Designing a nanobody against ADP-ribosyl-(dinitrogen reductase) hydrolase

The target, ADP-ribosyl-(dinitrogen reductase) hydrolase from Pseudomonadota, possibly a single domain of it: MVTRHKVSEAEIHEAFASRDGGILEDTRAENRTIPPTLWFIAETFKGRLLKIVFIQDGENTIIKTAYEPNREEIRIYDKYKD

The starting nanobody, numbered sequentially along the chain: QVQLQESGGGLVQAGGSLRLSCTVSGRLSSDYIMGWFRQAAGKGREFVAAMPGFVNLTYHTDSVKGRFTISKDSAKNTMYLQMNSLKPEDTAVYYCAHRVPGRRSRGPERYDNWGQGTQVTVSS

A model of the two together, with the target as the first chain:
């Protein structure tokens, strides 16, 4: 049995602190949101690679999801992160 | 270029408090991350806390969680580290640091700009 590890709040905070690429807007949604859905890929301090998806609503940061990205997601981020 | 200046260090008894300030001058990009590091005598620099400029999520290393709080005043271009319940093991030179995401600096913590540091000494 393969057990997926959940992403902890601490790991999300580490990903924000360690982010080395830009923040991208998710343009795939048919219903575009205001504020827009944003995402990036970064490592935790132990090297776990995470995709973080969030909304910044004024001073409120709302985490929509966080998980280990697949190879295609990493490729897309690497192409546009700069 | 960005310049950083720490202040607020000093000598304090265990259990006491200090607030460090880091004033940032020069050209700030709209996307940056500020951090606090510390270096005890004879040891490497340790990452203490970080505050990304775009969001209000912060990072604190485990040894300071609940005791130290990073914050900022964007109108004054100043970052703070409130240090409560200080312990002798918190004795170190504290550095503020700044980086811009998207820069390809390799090295510990990937920060490009550093202050000169401020000494914090906690006596028991």
């Amino acid at each position: 049995m393969v057990t997926r590890h959940k992403v902890s709040e601490a790991e999300i905070h580490e990903a924000f602190a360690s982010r080395d690429g830009g923040i991208l807007e998710d343009t795939r949604a048919e219903n575009r949101t205001i504020p827009p859905t944003l995402w990036f890929i970064a490592e935790t301090f132990k090297g776990r690679l995470l995709k973080i998806v969030f909304i910044q609503d004024g001073e409120n940061t709302i985490i929509k999801t966080a998980y280990e990205p697949n190879r295609e997601e990493i490729r897309i981020y690497d192409k546009y992160k700069d | 270029q960005v310049q950083l200046q720490e202040s607020g260090g000093g000598l304090v008894q265990a259990g006491g408090s200090l607030r460090l300030s880091c004033t940032v001058s020069g050209r700030l990009s709209s996307d940056y991350i500020m951090g606090w590091f510390r270096q005890a005598a004879g040891k490497g620099r340790e990452f203490v806390a970080a505050m990304p400029g775009f969001v209000n999520l912060t990072y604190h290393t485990d040894s300071v969680k609940g005791r130290f709080t990073i914050s900022k005043d964007s109108a004054k271009n100043t970052m703070y580290l409130q240090m409560n319940s200080l312990k002798p093991e918190d004795t170190a030179v504290y550095y503020c640091a700044h980086r811009v995401p998207g820069r390809r600096s390799r090295g510990p913590e990937r920060y490009d700009n550093w202050g000169q540091g401020t000494q914090v000494t906690v006596s028991s």

Every structure and every change in binding described here is a computer prediction, and none has been measured.

The first mutant is R104G, with the starting nanobody as its parent. R104 sits in the binder's CDR3 loop, close to another positive charge, the target's K81. The mutant scores below the parent, and the swap is dropped. The calculation cannot place it on the target with confidence, so there are no reliable new contacts to read. Removing a charge repulsion might be expected to help, but glycine also makes a backbone more flexible, and a looser loop may cost more than the repulsion did.

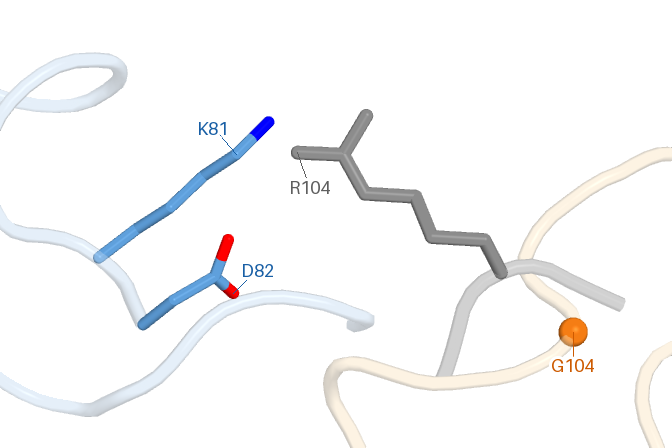
R104G beside the target's K81 and D82, with the old side chain in gray, the new one in orange and target residues in blue. These views use one predicted model apiece and draw its polar contacts as dashes; the text goes by what most predictions agree on, which may be fewer bonds.

In CDR1, D31Q replaces an aspartate that forms a salt bridge with the target's R19. Predicted affinity falls sharply, and D31 stays. Here too the position of the binder becomes uncertain. Glutamine is longer than aspartate and has no charge, so it can offer an arginine hydrogen bonds but no ion pair. The lost salt bridge is the likely cause, although this swap changes length and charge together.

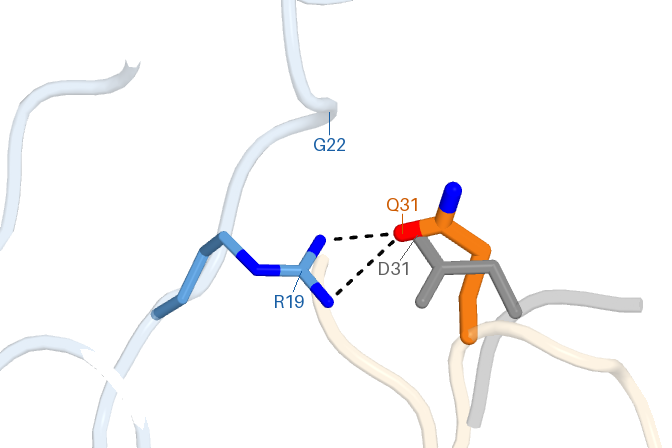
D31Q with the target's R19 and G22.

P52F moves to CDR2, where the proline rests against F16 in a helix of the target. This mutant comes out far ahead in the prediction and becomes the parent. The new phenylalanine keeps the contact with F16 and extends to the target's A17. The binder's I33 and F47 also meet A17 now, while its Y59 gives up that contact. Alanine's small side chain leaves room on a helix surface, and a broad ring probably fills space over F16 and A17 that proline left open.

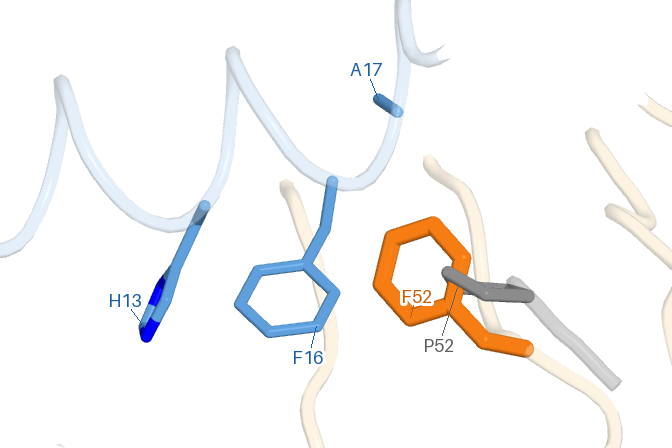
P52F with the target's H13, F16 and A17.

Further along CDR2, V55T alters a valine nestled among the target's F16, F54, Q56 and T61. The calculation strongly disfavors it, so the valine is kept. The threonine makes a hydrogen bond to T61 but loses the close packing. Nearby, the binder's N56 loses its backbone hydrogen bond to T61 and gains one to the target's E59, and the binder's R99 gains one to the target's S18. Threonine has nearly the shape of valine, with a hydroxyl in place of a methyl, which suggests that a polar group is costly beside these aromatic rings even when it finds a partner.

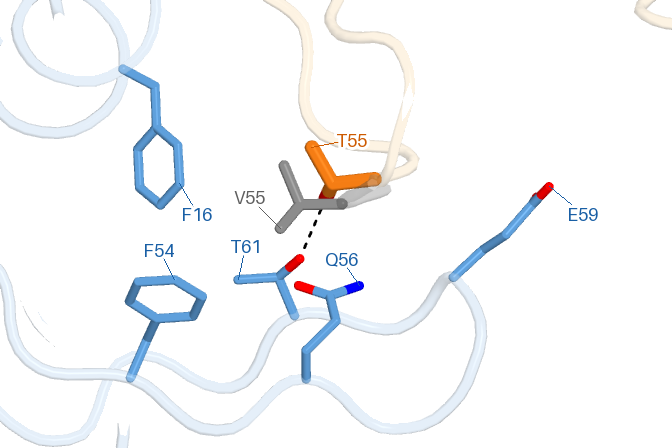
V55T with the target's F16, F54, Q56, E59 and T61.

L57E puts a charge into CDR2 in place of a leucine that lies against the target's F16 and T61. Predicted affinity is essentially unchanged, and the parent keeps its leucine. The glutamate still touches both residues and adds a hydrogen bond to the target's H13, while the binder's F54 picks up a contact with the target's L38. Glutamate's methylene groups can plausibly stand in for part of the leucine, with the hydrogen bond offsetting the cost of bringing a charge to the interface.

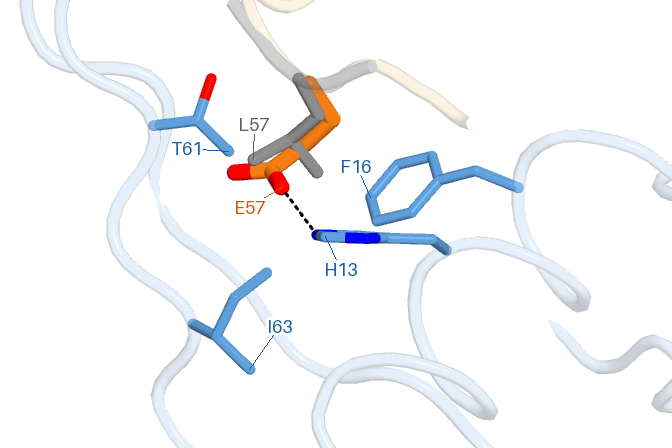
L57E with the target's H13, F16, T61 and I63.

In CDR3, P101 lies against the target loop at R19 and D20, and the next mutant is P101I. It scores far below the parent and is set aside. The isoleucine still meets R19, but touches the target's G21 instead of D20. Elsewhere the binder's F54 gains a contact with the target's L38. Proline is compact and restricts the backbone, so it may both fit against D20 and hold CDR3 in a useful shape, which a bulkier, open side chain would not do.

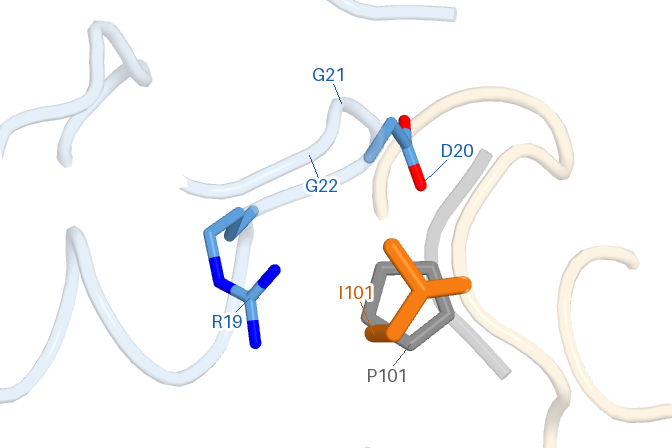
P101I with the target's R19, D20, G21 and G22.

F54L shrinks the binder's F54, a CDR2 residue whose ring contacts the target's R19, I23 and its own F54. The swap is favored by the calculation and joins P52F in the parent. Yet the leucine only grazes the target's R19, I23 and Q56, and the neighboring V55 of the binder loses its contact with Q56. These contacts do not explain the gain. The ring may have been a little crowded, but that is a guess.

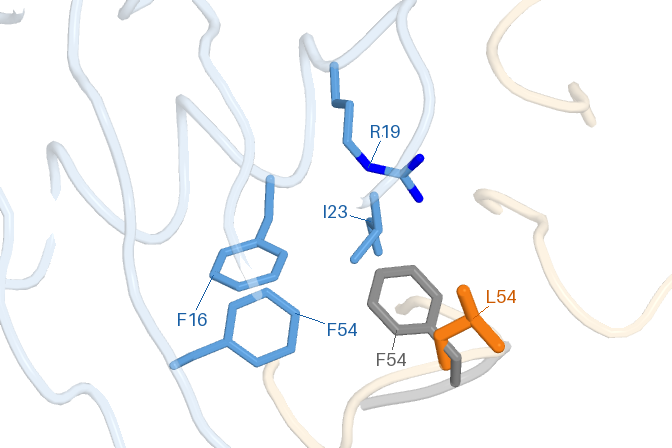
F54L with the target's F16, R19, I23 and F54.

D31N returns to the CDR1 aspartate and its salt bridge with the target's R19. The mutant comes out far behind in the prediction, and the aspartate is retained. No dependable arrangement of the complex emerges. Asparagine is almost the same size and shape as aspartate, so this is a cleaner test of charge than glutamine was. With both neutral amides faring so poorly, the negative charge appears to be what matters.

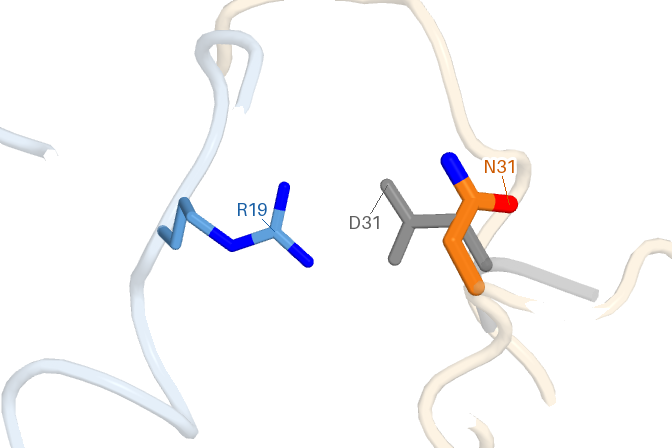
D31N and the target's R19, with the mutant laid onto the earlier design's pose.

L57V shortens the CDR2 leucine, which in the current parent touches the target's H13, F16 and T61. Predicted affinity drops steeply, so L57 remains. The valine touches the same residues, and the identity of the partners therefore offers no explanation. Since glutamate was tolerated here, shape may count for more than hydrophobicity. Leucine and glutamate both reach further than valine, and neither branches at the beta carbon, right next to the backbone.

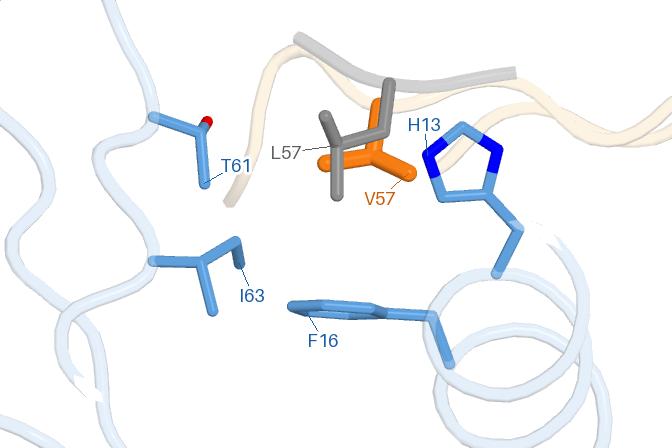
L57V with the target's H13, F16, T61 and I63.

G102R adds a long, positive side chain to a CDR3 glycine whose backbone is hydrogen bonded to the target's D20. The mutant scores about level with the parent and is not taken up. The hydrogen bonds disappear, the arginine only brushes the target's D20, G21 and D82, and the binder's P101 loses touch with D20. A loose attraction to the nearby acidic residues may make up for these losses, though no salt bridge forms at the new arginine.

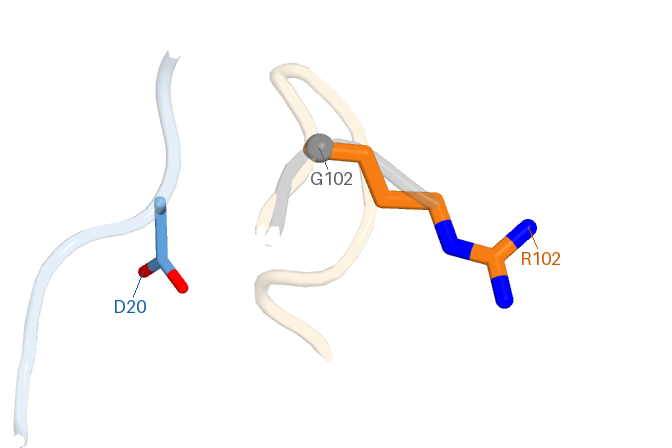
G102R with the target's D20.

G53S changes a CDR2 glycine that has no consistent contact with the target and lies between the binder's F52 and L54. Predicted affinity rises, and the swap is carried forward with P52F and F54L. The serine makes no lasting contact either. However, L54 now settles against the target's I23, while the binder's I33 loses its contact with the target's A17. The effect is probably indirect: serine allows fewer backbone conformations than glycine and may steady the loop that presents its neighbors.

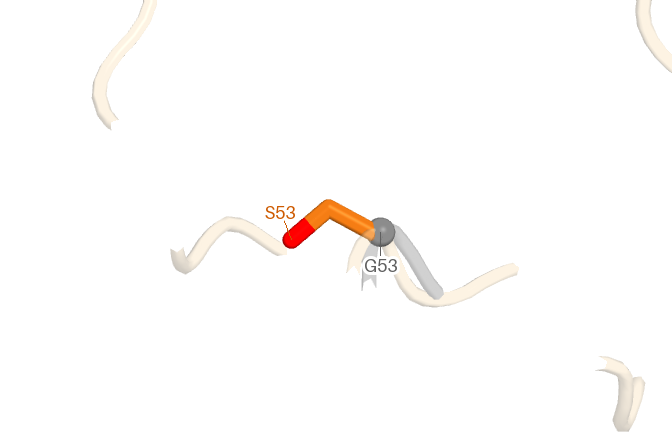
G53S, with no target residue close enough to be drawn.

F52L exchanges the CDR2 ring that covers the target's F16 and A17 for a leucine. The calculation disfavors this by a wide margin, and F52 is kept. Leucine reaches F16 but not A17, and the binder's F47 also loses A17. The binder's V55 trades the target's T61 for Q56, its N56 loses a hydrogen bond to the target's E59, and its Y59 gains a contact with the target's H13. Proline and leucine both fall short of A17, which supports the idea that this position needs the span of the ring.

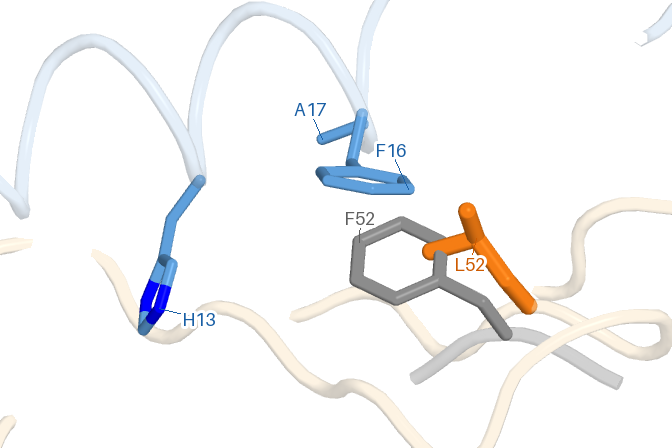
F52L with the target's H13, F16 and A17.

R103K is a conservative swap in CDR3, at an arginine that makes only glancing contact with the target's D20. The prediction hardly moves, and the parent is left as it is. The lysine has no regular partner on the target. The arginine's light touch seems to contribute little, although both residues are positive, so the comparison says nothing about whether the charge matters.

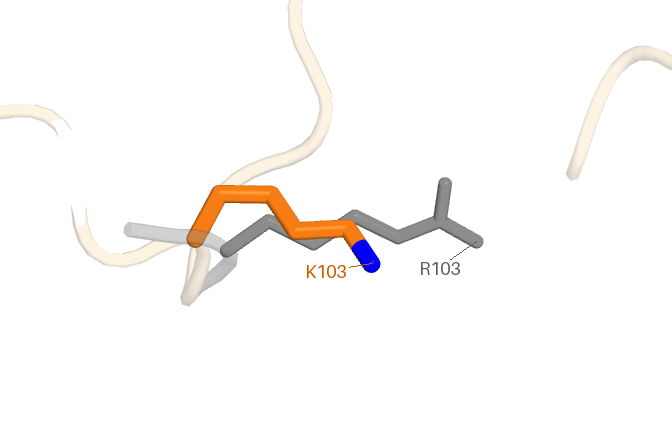
R103K, with no target residue near enough to be drawn.

Y59I replaces the binder's CDR2 tyrosine, which lies against the target's E14 and F45. This mutant scores far below the parent and is discarded. The isoleucine touches the target's H13 instead of either former partner. The changes spread, as the binder's F47 loses the target's A17 and both V55 and L57 lose the target's T61. A short, branched side chain probably cannot span the gap between the helix and F45, and without that support the surrounding residues seem to fit less well.

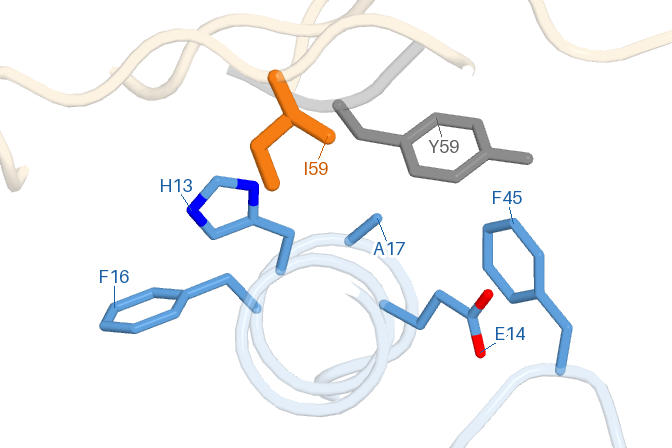
Y59I with the target's H13, E14, F16, A17 and F45.

Y59W tries a larger aromatic side chain in place of the same tyrosine, beside the target's E14 and F45. Again the mutant lands far behind in the prediction, and the tyrosine stays. Tryptophan keeps both partners and adds the target's H13, but the binder's F47 loses A17, and its R110 in CDR3 loses a salt bridge with the target's D20. The larger ring system may nudge the binder out of its fit. Touching more of the target at one position can evidently come at a price elsewhere.

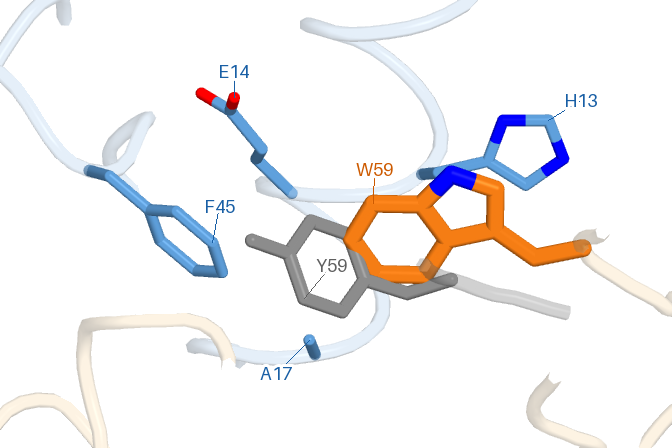
Y59W with the target's H13, E14, A17 and F45.

V55D places an acid where the CDR2 valine contacts the target's F16, F54 and T61. It is disfavored by the calculation and is not kept. The binder adopts a different pose, in which the aspartate forms a salt bridge with the target's R19. That bridge belongs to another arrangement and is not an addition to the parent's interface. As with threonine, the likely problem is a polar group in a largely nonpolar site, which the charged aspartate leaves altogether.

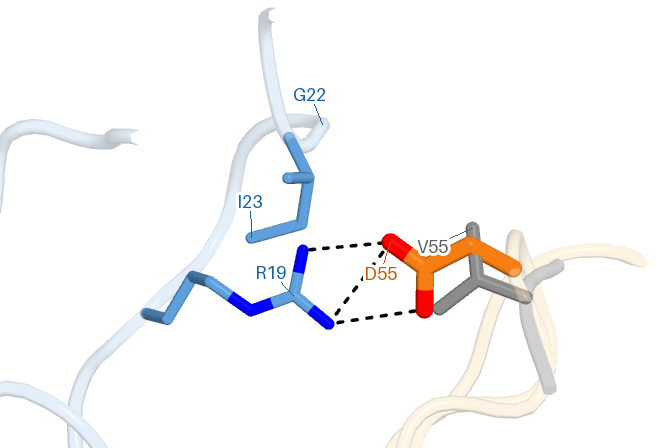
V55D with the target's R19, G22 and I23, and the old binder laid onto the new pose.

P101L revisits the CDR3 proline that rests on the target's R19 and D20. Predicted affinity falls, and the proline is retained. Leucine holds on to R19 alone, while the binder's I33 regains its contact with the target's A17. The loss is smaller than with isoleucine, though the parents differ. Both replacements give up D20 and free the backbone, consistent with proline's compact, rigid ring being what suits this spot.

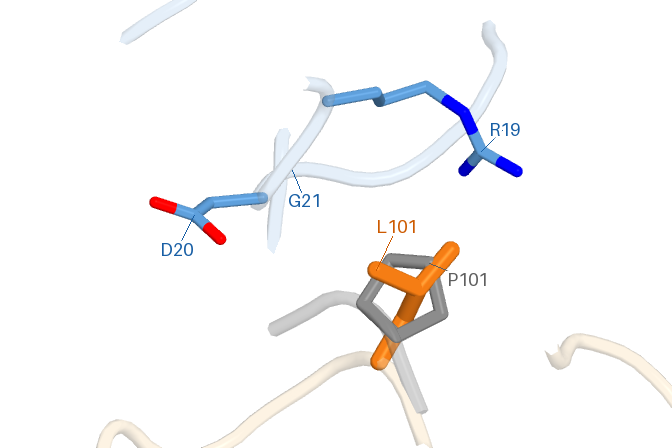
P101L with the target's R19, D20 and G21.

V55Y puts a large aromatic residue in place of the CDR2 valine that sits among the target's F16, F54 and T61. The mutant scores far below the parent, so V55 is left in place. The calculation settles on no trustworthy pose. Tyrosine is probably too big for the hollow, and it also carries a hydroxyl. Taken with threonine and aspartate, it points to a site that wants something both small and nonpolar.

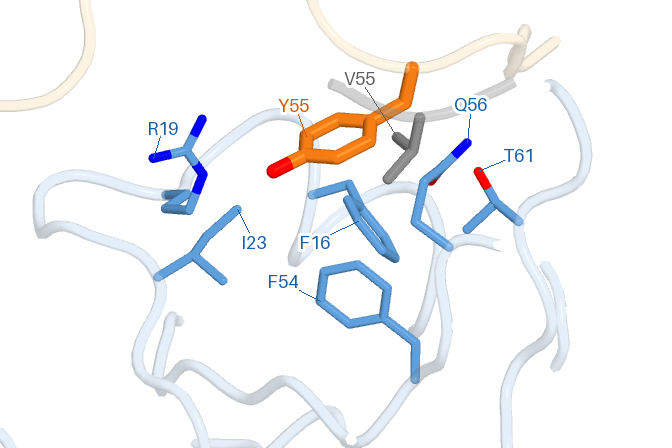
V55Y with the target's F16, R19, I23, F54, Q56 and T61.

Y59F removes just the hydroxyl from the binder's tyrosine next to the target's E14 and F45. Predicted affinity falls a long way, and the swap is rejected. The pose shifts, and the phenylalanine lies against the target's E9, I12 and H13. The binder's F47 leaves A17 and F45 for H13, its F52 also meets H13, its I33 gains A17, and its L54 loses I23. No hydrogen bond is seen for the tyrosine, so the role of its hydroxyl is unclear. Along with isoleucine and tryptophan, this result suggests that tyrosine's particular length and polar tip help keep the binder in register on the helix.

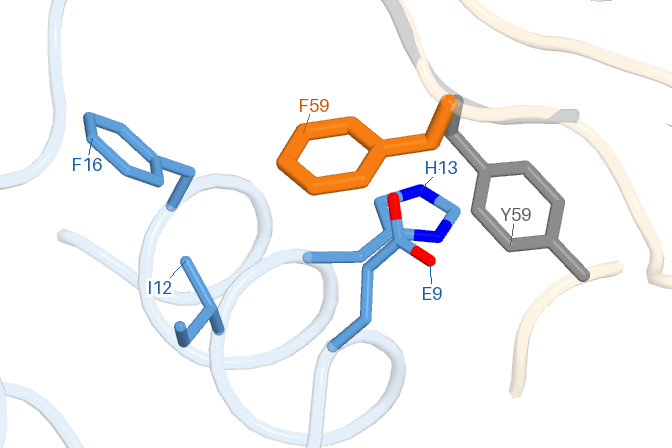
Y59F with the target's E9, I12, H13 and F16, and the old binder laid onto the new pose.

The best design overall is P52F/G53S/F54L, three adjacent swaps in CDR2. It scores far above the starting nanobody, and its interface is predicted with confidence.

Its sequence: QVQLQESGGGLVQAGGSLRLSCTVSGRLSSDYIMGWFRQAAGKGREFVAAMFSLVNLTYHTDSVKGRFTISKDSAKNTMYLQMNSLKPEDTAVYYCAHRVPGRRSRGPERYDNWGQGTQVTVSS

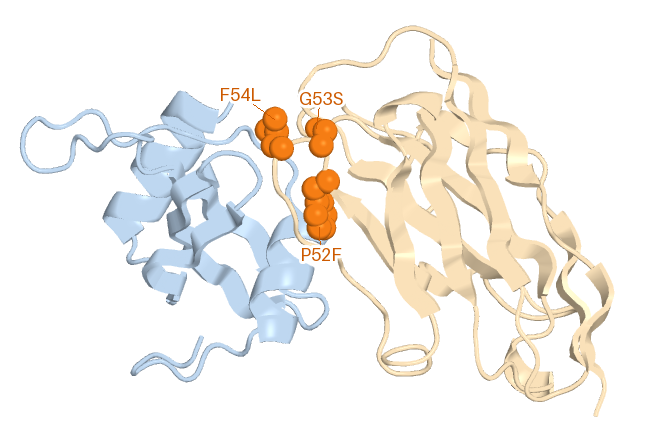
The whole final complex, with the target in pale blue, the binder in pale orange and the side chains that differ from the start as orange spheres.

The predictions favor a binder that fits CDR2 closely against the target's helix from H13 to A17 and the residues beside it. They favor phenylalanine at binder position 52 to span the target's F16 and A17, and a small, nonpolar valine at 55 among the target's F16, F54 and T61. Position 57 appears to need reach, with leucine and glutamate about equal, and position 59 does best with tyrosine against the target's E14 and F45. Serine at 53 and leucine at 54, near the target's I23, each help for less certain reasons. The binder's F47, N56 and T58 also contact the target, but their importance is untested.

At the target's R19 and D20 loop, the predictions favor complementary charge and a compact fit: aspartate at binder position 31 to pair with R19, and proline at 101 against both residues. The binder's R99 and R110 form salt bridges with D20, though neither is varied here. Positions 102 and 103 each tolerate the swap tried. The changes to avoid, by these calculations, are neutralizing D31, shrinking F52 or L57, making V55 polar or bulky, replacing P101 with a larger aliphatic residue, putting glycine at 104, and exchanging Y59 even for a close aromatic relative.